Student: What is the target, and where does the binder sit on it?

Tutor: It is a CooT family nickel-binding protein from a Candidatus Bathyarchaeota archaeon. The site is a largely hydrophobic helical surface, bordered by strands and loops, and the binder, a 73-residue miniprotein, lays two helices against it. The structures here are modeled, so every effect on binding is a prediction rather than a measurement.

Student: The target sequence is: MAWGRVMCEFKVYLRDSLSGDRLVAEEIVRVKRRGDKLILSDILGVRKVFNGFIDEVDVSKEHIRILDDPFLAKLAEVLGLYYGYLEGEGKDRLEEAVKELNDAFPRLIGEVKGS

The starting binder is: SSSSSSSSDDEEKFRFLKALLAFVQDARERIRALRRVARGRGRRSLERILDAAANELTPLIESLEEDLDEMAS

Backbone model:
């Protein structure tokens, strides 16, 4: 019925392990993932870029939640470096990022157990 | 000369990707185990973060498996 205005305009929230969502973007109509980056575009074509993972897209509320977490950020870095390695970049940074991701497990374990 | 160098690089790449696949498979299982603990303790935000991490490792594992299969064939 209202198909002439069927363009979902999303509010984008960041969430971390300690706190609830915080608003970081409005009127977002496109989200594109390129490597370890999420590129958000509003209806005017203005872009915002975040390093994170989409946790949820709720069309009924027109909300997108991105997780802002150190472990996920390192995972995003590993993913981007992996694709770079496949394109011919050196493996040194990828190896370092993988080691750093592995070293992040003790903190993650502590967060799970320490509450 | 280039053929010899290319062959050595291909073997190193194959071994590296196999090691990476083993690491990320293990990491996903460790994250899933931690997710179960977080769920049992009612840590909803942490559980969601761990779920997202495990879910993002799946396409990485699939990409690694696909690349390794291509290199082995």
């Amino acid at each position: 019925m209202a198909w002439g205005r069927v363009m979902c305009e999303f509010k984008v929230y960041l969430r971390d392990s300690l706190s609830g969502d915080r608003l970081v973007a409005e009127e977002i109509v496109r989200v594109k993932r390129r490597g370890d980056k999420l590129i958000l575009s509003d209806i005017l074509g203005v872009r915002k870029v975040f390093n994170g993972f989409i946790d949820e897209v709720d069309v009924s509320k027109e909300h997108i939640r991105i997780l802002d977490d150190p472990f996920l950020a390192k995972l995003a870095e590993v993913l981007g470096l992996y694709y770079g390695y496949l394109e011919g970049e050196g493996k040194d940074r990828l190896e370092e990022a993988v080691k750093e991701l592995n070293d992040a497990f003790p903190r993650l374990i502590g967060e799970v157990k320490g509450s | 000369s280039s053929s010899s160098s290319s062959s050595s690089d291909d073997e190193e790449k194959f071994r590296f990707l196999k090691a990476l696949l083993a690491f990320v498979q293990d990491a996903r299982e460790r994250i899933r185990a931690l997710r179960r603990v977080a769920r049992g303790r009612g840590r909803r935000s942490l559980e969601r973060i761990l779920d997202a991490a495990a879910n993002e490792l799946t396409p990485l594992i699939e990409s690694l498996e696909e690349d390794l299969d291509e290199m082995a064939s």

The first round changes the binder by Ala27→Leu/Arg43→Lys/Leu46→Val. On the target, Ala27 touches Phe105, Arg43 hydrogen-bonds to Ser115 and the Glu111 backbone, and Leu46 meets Glu111 and Val112. Is the interaction likely to be reinforced?

Tutor: Yes, it is predicted to be reinforced, and this becomes the working design. Leu27 reaches the target's Phe71, Leu101 and Phe105, plausibly filling hydrophobic space that alanine leaves empty. Lys43 rests on Val112 and bonds to the backbone of Gly114 and Ser115, while Val46 keeps leucine's partners. The changes arrive together, so none earns individual credit.

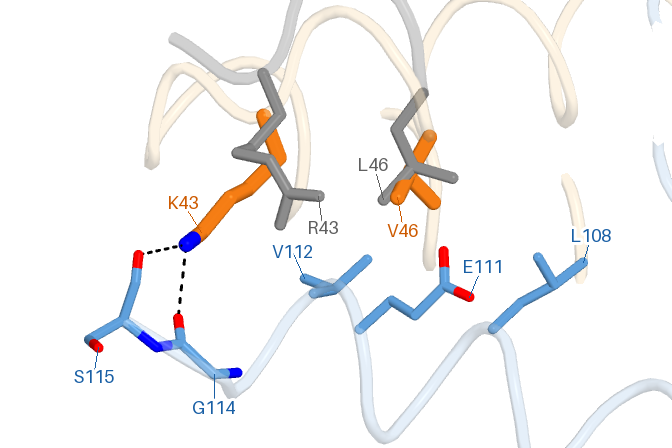
Arg43→Lys/Leu46→Val near the target's Glu111, Val112 and Ser115, with old side chains gray, new ones orange and target residues blue. Here and below, any dashes link polar atoms that lie close in one sampled model; the discussion ignores those that don't recur across predictions.

Student: Binder Asp67 hydrogen-bonds to the target's Tyr82 and touches Leu86. Is Asp67→Asn neutral for binding?

Tutor: Yes, predicted neutral, so Asp67 stays. Asparagine keeps the Leu86 contact but loses the hydrogen bond, which apparently contributes little.

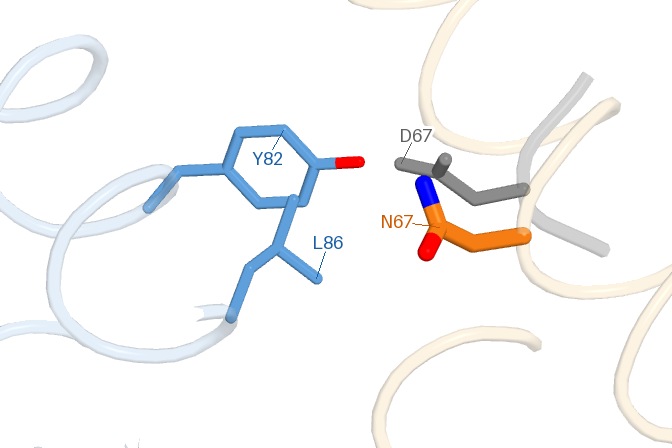
Asp67→Asn beside the target's Tyr82 and Leu86.

Student: Our Val46 lies against the target's Glu111 and Val112. How does Val46→Asn stack up against the working design?

Tutor: Roughly level in the prediction, so we keep valine. Asn46 still touches Val112 and hydrogen-bonds to Glu111. A spot between charged and nonpolar neighbors seems to accept either chemistry.

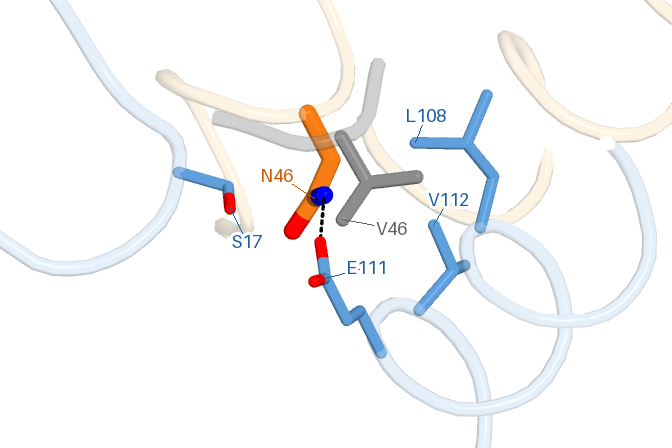
Val46→Asn beside the target's Glu111 and Val112.

Student: Could Phe16→Tyr/Phe23→His/Lys43→Arg boost binding? Phe16 nestles among the target's Tyr85, Lys91, Leu94 and Glu95, Phe23 meets Val98 and Asn102, and Lys43 holds the tail at Gly114 and Ser115.

Tutor: No, predicted binding falls sharply, and no reliable complex emerges. The starting design already has Arg43, so suspicion falls on adding polar groups to the two packed rings, though neither change is isolated.

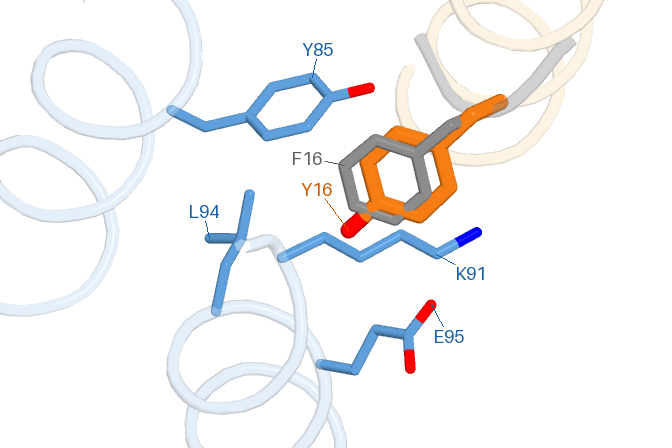
Phe16→Tyr among the target's Tyr85, Lys91, Leu94 and Glu95.

Student: I only have budget for improvements. Does Lys43→Ser qualify, replacing the side chain that lies on the target's Val112 and bonds to its tail?

Tutor: It doesn't; predicted binding drops steeply. Ser43 only grazes Val112, the backbone hydrogen bonds disappear, and binder Val46 and Ile49 each lose a contact. Serine is probably too short to span a gap that lysine and arginine both bridge.

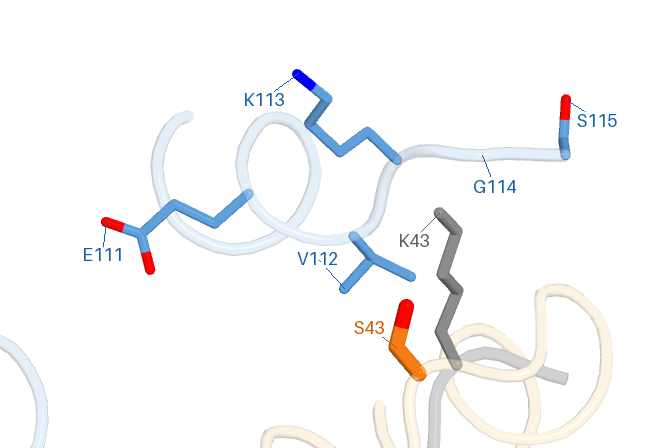
Lys43→Ser near the target's Val112, Gly114 and Ser115.

Student: Is Glu12→Asp/Arg30→Phe/Ile49→Phe likely to strengthen the interaction? Glu12 forms a salt bridge with the target's Lys91, Arg30 bonds to Asn102 and leans on Phe105, and Ile49 touches Asp69, Leu72 and Leu108.

Tutor: No, it is expected to undermine it badly, and the binder's placement becomes uncertain. A shortened acid, a lost hydrogen-bond donor or a crowding ring could each be responsible.

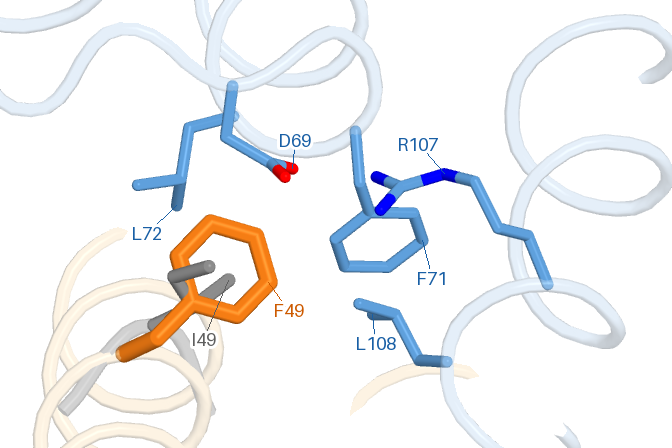
Ile49→Phe, overlaid on the earlier design's pose, near the target's Asp69, Leu72 and Leu108.

Student: Is Arg44→Met/Ala52→Asp/Ser63→Asn neutral? Arg44 has no steady partner, Ala52 touches the target's Leu72, and Ser63 hydrogen-bonds to Tyr82.

Tutor: No, it is predicted to be very detrimental, with no trustworthy binding arrangement. Pressing aspartate's charge against a leucine could be costly, but this round alone cannot assign blame.

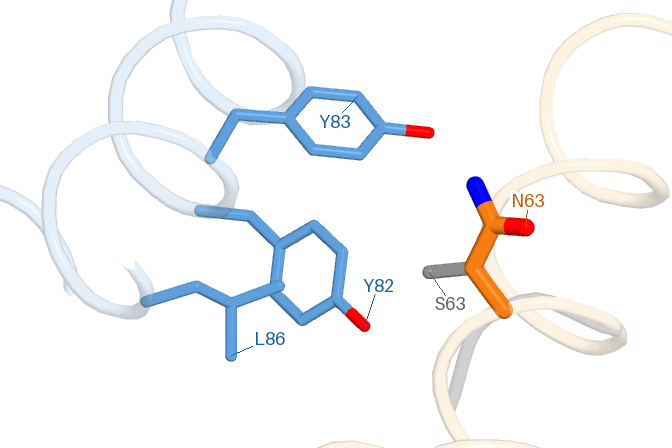
Ser63→Asn, overlaid on the earlier design's pose, near the target's Tyr82 and Leu86.

Student: Binder Leu50 just brushes the target's Phe105 and Leu108. How does Leu50→Phe compare with the working design?

Tutor: Far behind it in predicted binding. The ring contacts Leu108 and Val112, but binder Leu34 and Val46 lose Val112, and Ala53 loses Phe71. The added bulk seems to displace its neighbors, so a light contact need not mean spare room.

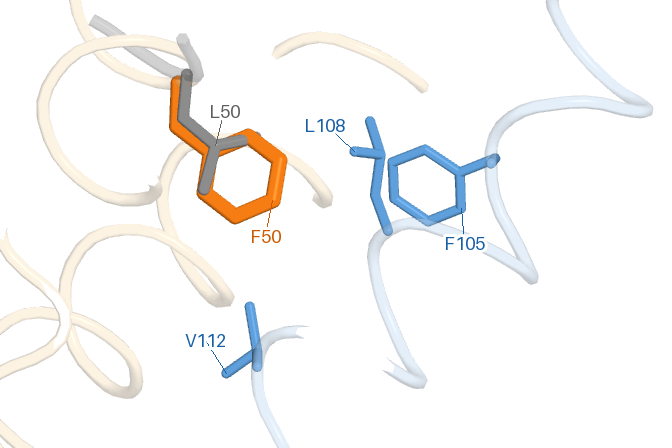
Leu50→Phe near the target's Phe105, Leu108 and Val112.

Student: Could Val46→Thr/Arg48→Leu/Asn55→Arg boost binding? Val46 meets the target's Glu111 and Val112, Arg48 touches Leu67 near the like-charged Arg15, and Asn55 has no consistent contact.

Tutor: No, computed binding stays level, and none is adopted. Thr46 hydrogen-bonds to Glu111, Leu48 rests against Arg15, and binder Arg55 pairs with the target's Asp55. The contacts look favorable and don't explain the flat result.

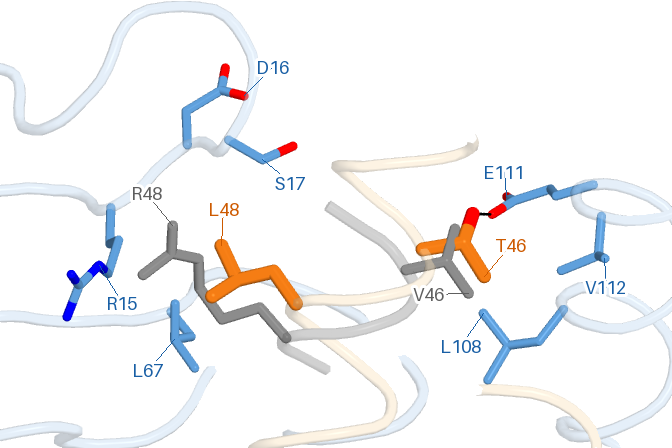
Val46→Thr/Arg48→Leu near the target's Arg15, Leu67, Glu111 and Val112.

Student: Our Lys13 lies on the target's Tyr85. Does Lys13→Arg earn a place in my budget?

Tutor: It doesn't; predicted binding is flat. Arginine lies on the same ring, presumably because either long side chain can cover it.

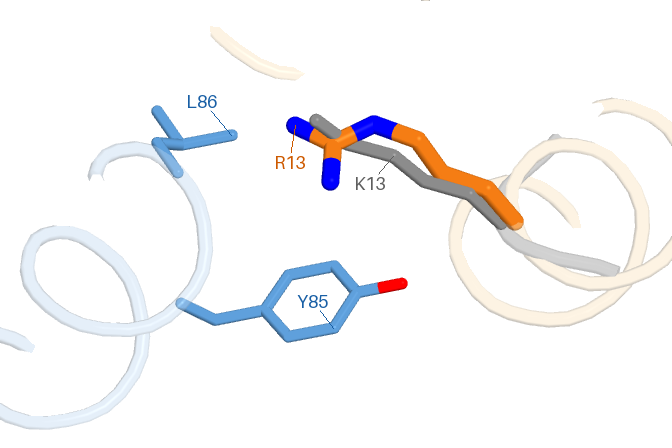
Lys13→Arg beside the target's Tyr85 and Leu86.

Student: Is Phe16→Ala likely to reinforce the interaction? That ring sits among the target's Tyr85, Lys91, Leu94 and Glu95.

Tutor: No, it is predicted to weaken it severely, leaving no dependable model of the complex. This change stands alone, so Phe16 looks like an anchor whose packing a methyl group cannot replace.

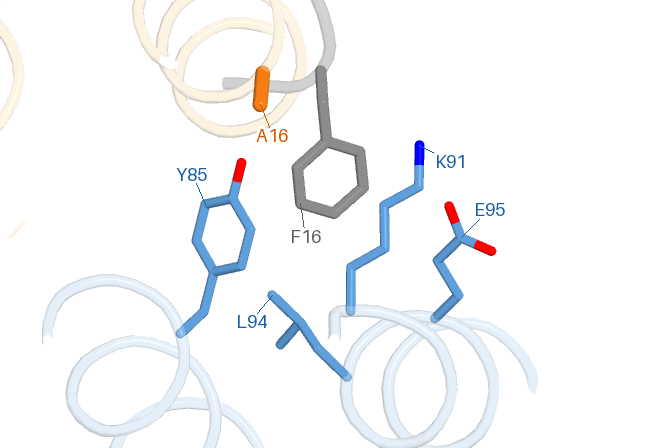
Phe16→Ala among the target's Tyr85, Lys91, Leu94 and Glu95.

Student: Binder Leu60 contacts the target's Leu79 and Tyr82. Is Leu60→Met a neutral change?

Tutor: Yes, neutral as modeled, so leucine remains. Methionine keeps both partners, as one might expect of a flexible hydrophobic side chain of similar size.

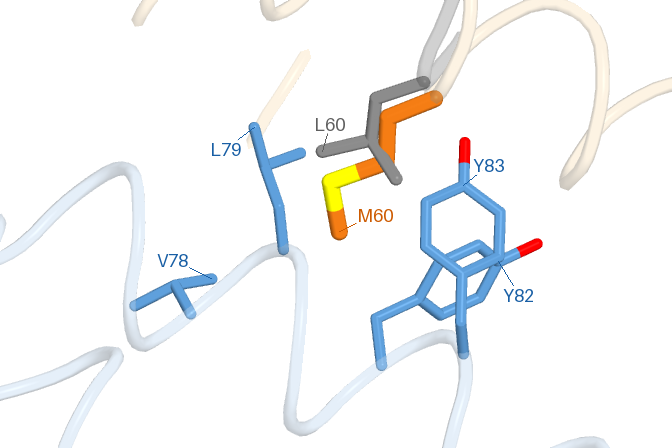
Leu60→Met beside the target's Leu79 and Tyr82.

Student: Our Ala52 touches the target's Leu72. How does Ala52→Ile stack up?

Tutor: Ahead in predicted binding, and it joins the working design. Ile52 keeps Leu72 and adds Phe53, while binder Arg41 gains a hydrogen bond to the Lys113 backbone. Covering more hydrophobic surface probably explains the gain, which also fits the poor showing of the variant containing Asp52.

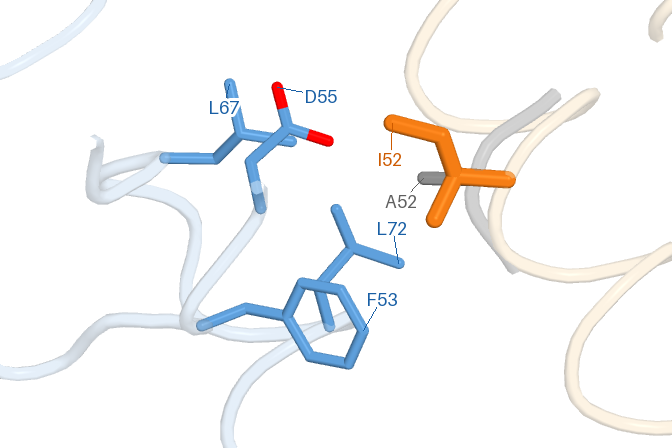
Ala52→Ile beside the target's Phe53 and Leu72.

Student: Could Phe23→Arg/Ile49→Tyr/Leu60→Ile boost binding? On the target, Phe23 meets Val98 and Asn102, Ile49 meets Asp69, Leu72 and Leu108, and Leu60 meets Leu79 and Tyr82.

Tutor: No, predicted binding is greatly reduced. Arg23 hardly reaches Val98, Tyr49 trades Leu108 for Leu67, and binder Val46 loses both partners. Ile60 keeps leucine's contacts, so I suspect the other two. Every variant with a polar residue at 23 or a ring at 49 has fared badly, though always alongside other changes.

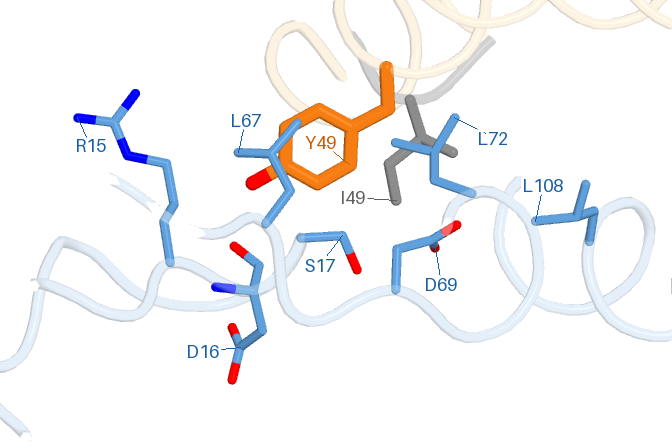
Ile49→Tyr near the target's Leu67, Asp69, Leu72 and Leu108.

Student: Binder Ser63 hydrogen-bonds to the target's Tyr82. Does Ser63→Asn by itself qualify as an improvement?

Tutor: It doesn't; expected binding is flat, so serine stays. Asn63 scarcely touches Tyr82, and binder Leu64 loses its backbone bond to that tyrosine. These bonds seem dispensable, which points the earlier Arg44→Met/Ala52→Asp/Ser63→Asn collapse toward the other two changes, or the combination.

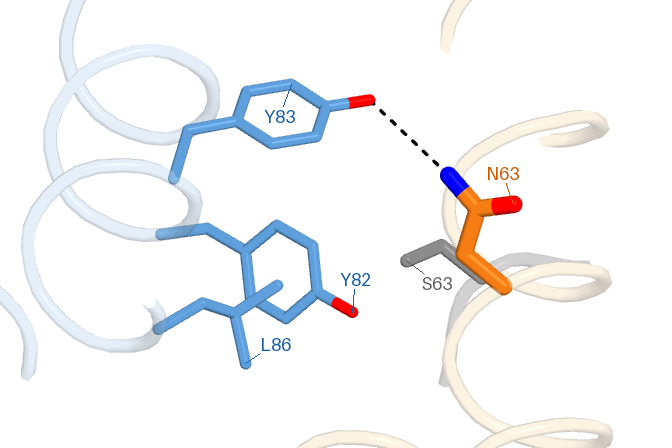
Ser63→Asn near the target's Tyr82, Tyr83 and Leu86.

Student: Our Glu56 rests against the target's Phe53. Is Glu56→Met likely to reinforce the interaction?

Tutor: No, it is expected to leave it as is. Met56 adds the target's Leu75, Ala76 and Leu79, while binder Arg41 loses its bond to Lys113. It is unclear why the extra packing brings no gain.

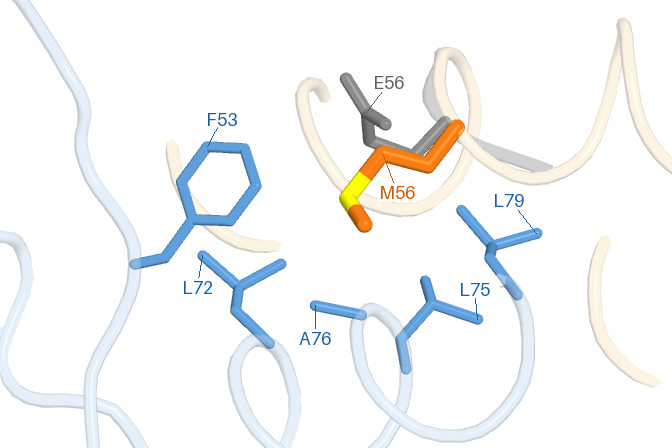
Glu56→Met near the target's Phe53, Leu75, Ala76 and Leu79.

Student: Which design comes out best overall?

Tutor: The one carrying Ala27→Leu/Arg43→Lys/Leu46→Val/Ala52→Ile, which has a confidently modeled interface and is predicted to bind better than the start.

Its sequence is: SSSSSSSSDDEEKFRFLKALLAFVQDLRERIRALRRVARGRGKRSVERILDIAANELTPLIESLEEDLDEMAS

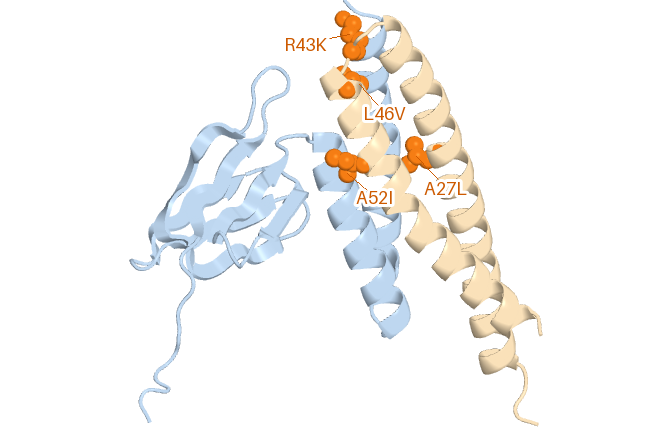
The whole final complex, with the target pale blue, the binder pale orange and side chains that differ from the start as orange spheres.

Student: So what does this target want from a binder?

Tutor: The predictions favor well-fitted hydrophobic packing along both binder helices. On the first, keep Phe16 against the target's Tyr85 and Leu94, Phe23 on Val98, and Leu27, Ile31 and Leu34 over the patch around Phe105. On the second, they favor aliphatic residues: Ile49, Leu50 and especially Ile52, which covers the target's Phe53 and Leu72. In the loop, position 43 seems to need a long side chain such as lysine that can hydrogen-bond to the target's tail.

Binder positions 13, 46, 56, 60, 63 and 67 tolerate the single changes tried, without predicted gain. Avoid shrinking Phe16 or Lys43, or putting phenylalanine at 50. On weaker evidence from combined changes, also avoid polar residues at 23, rings at 49 and a negative charge at 52.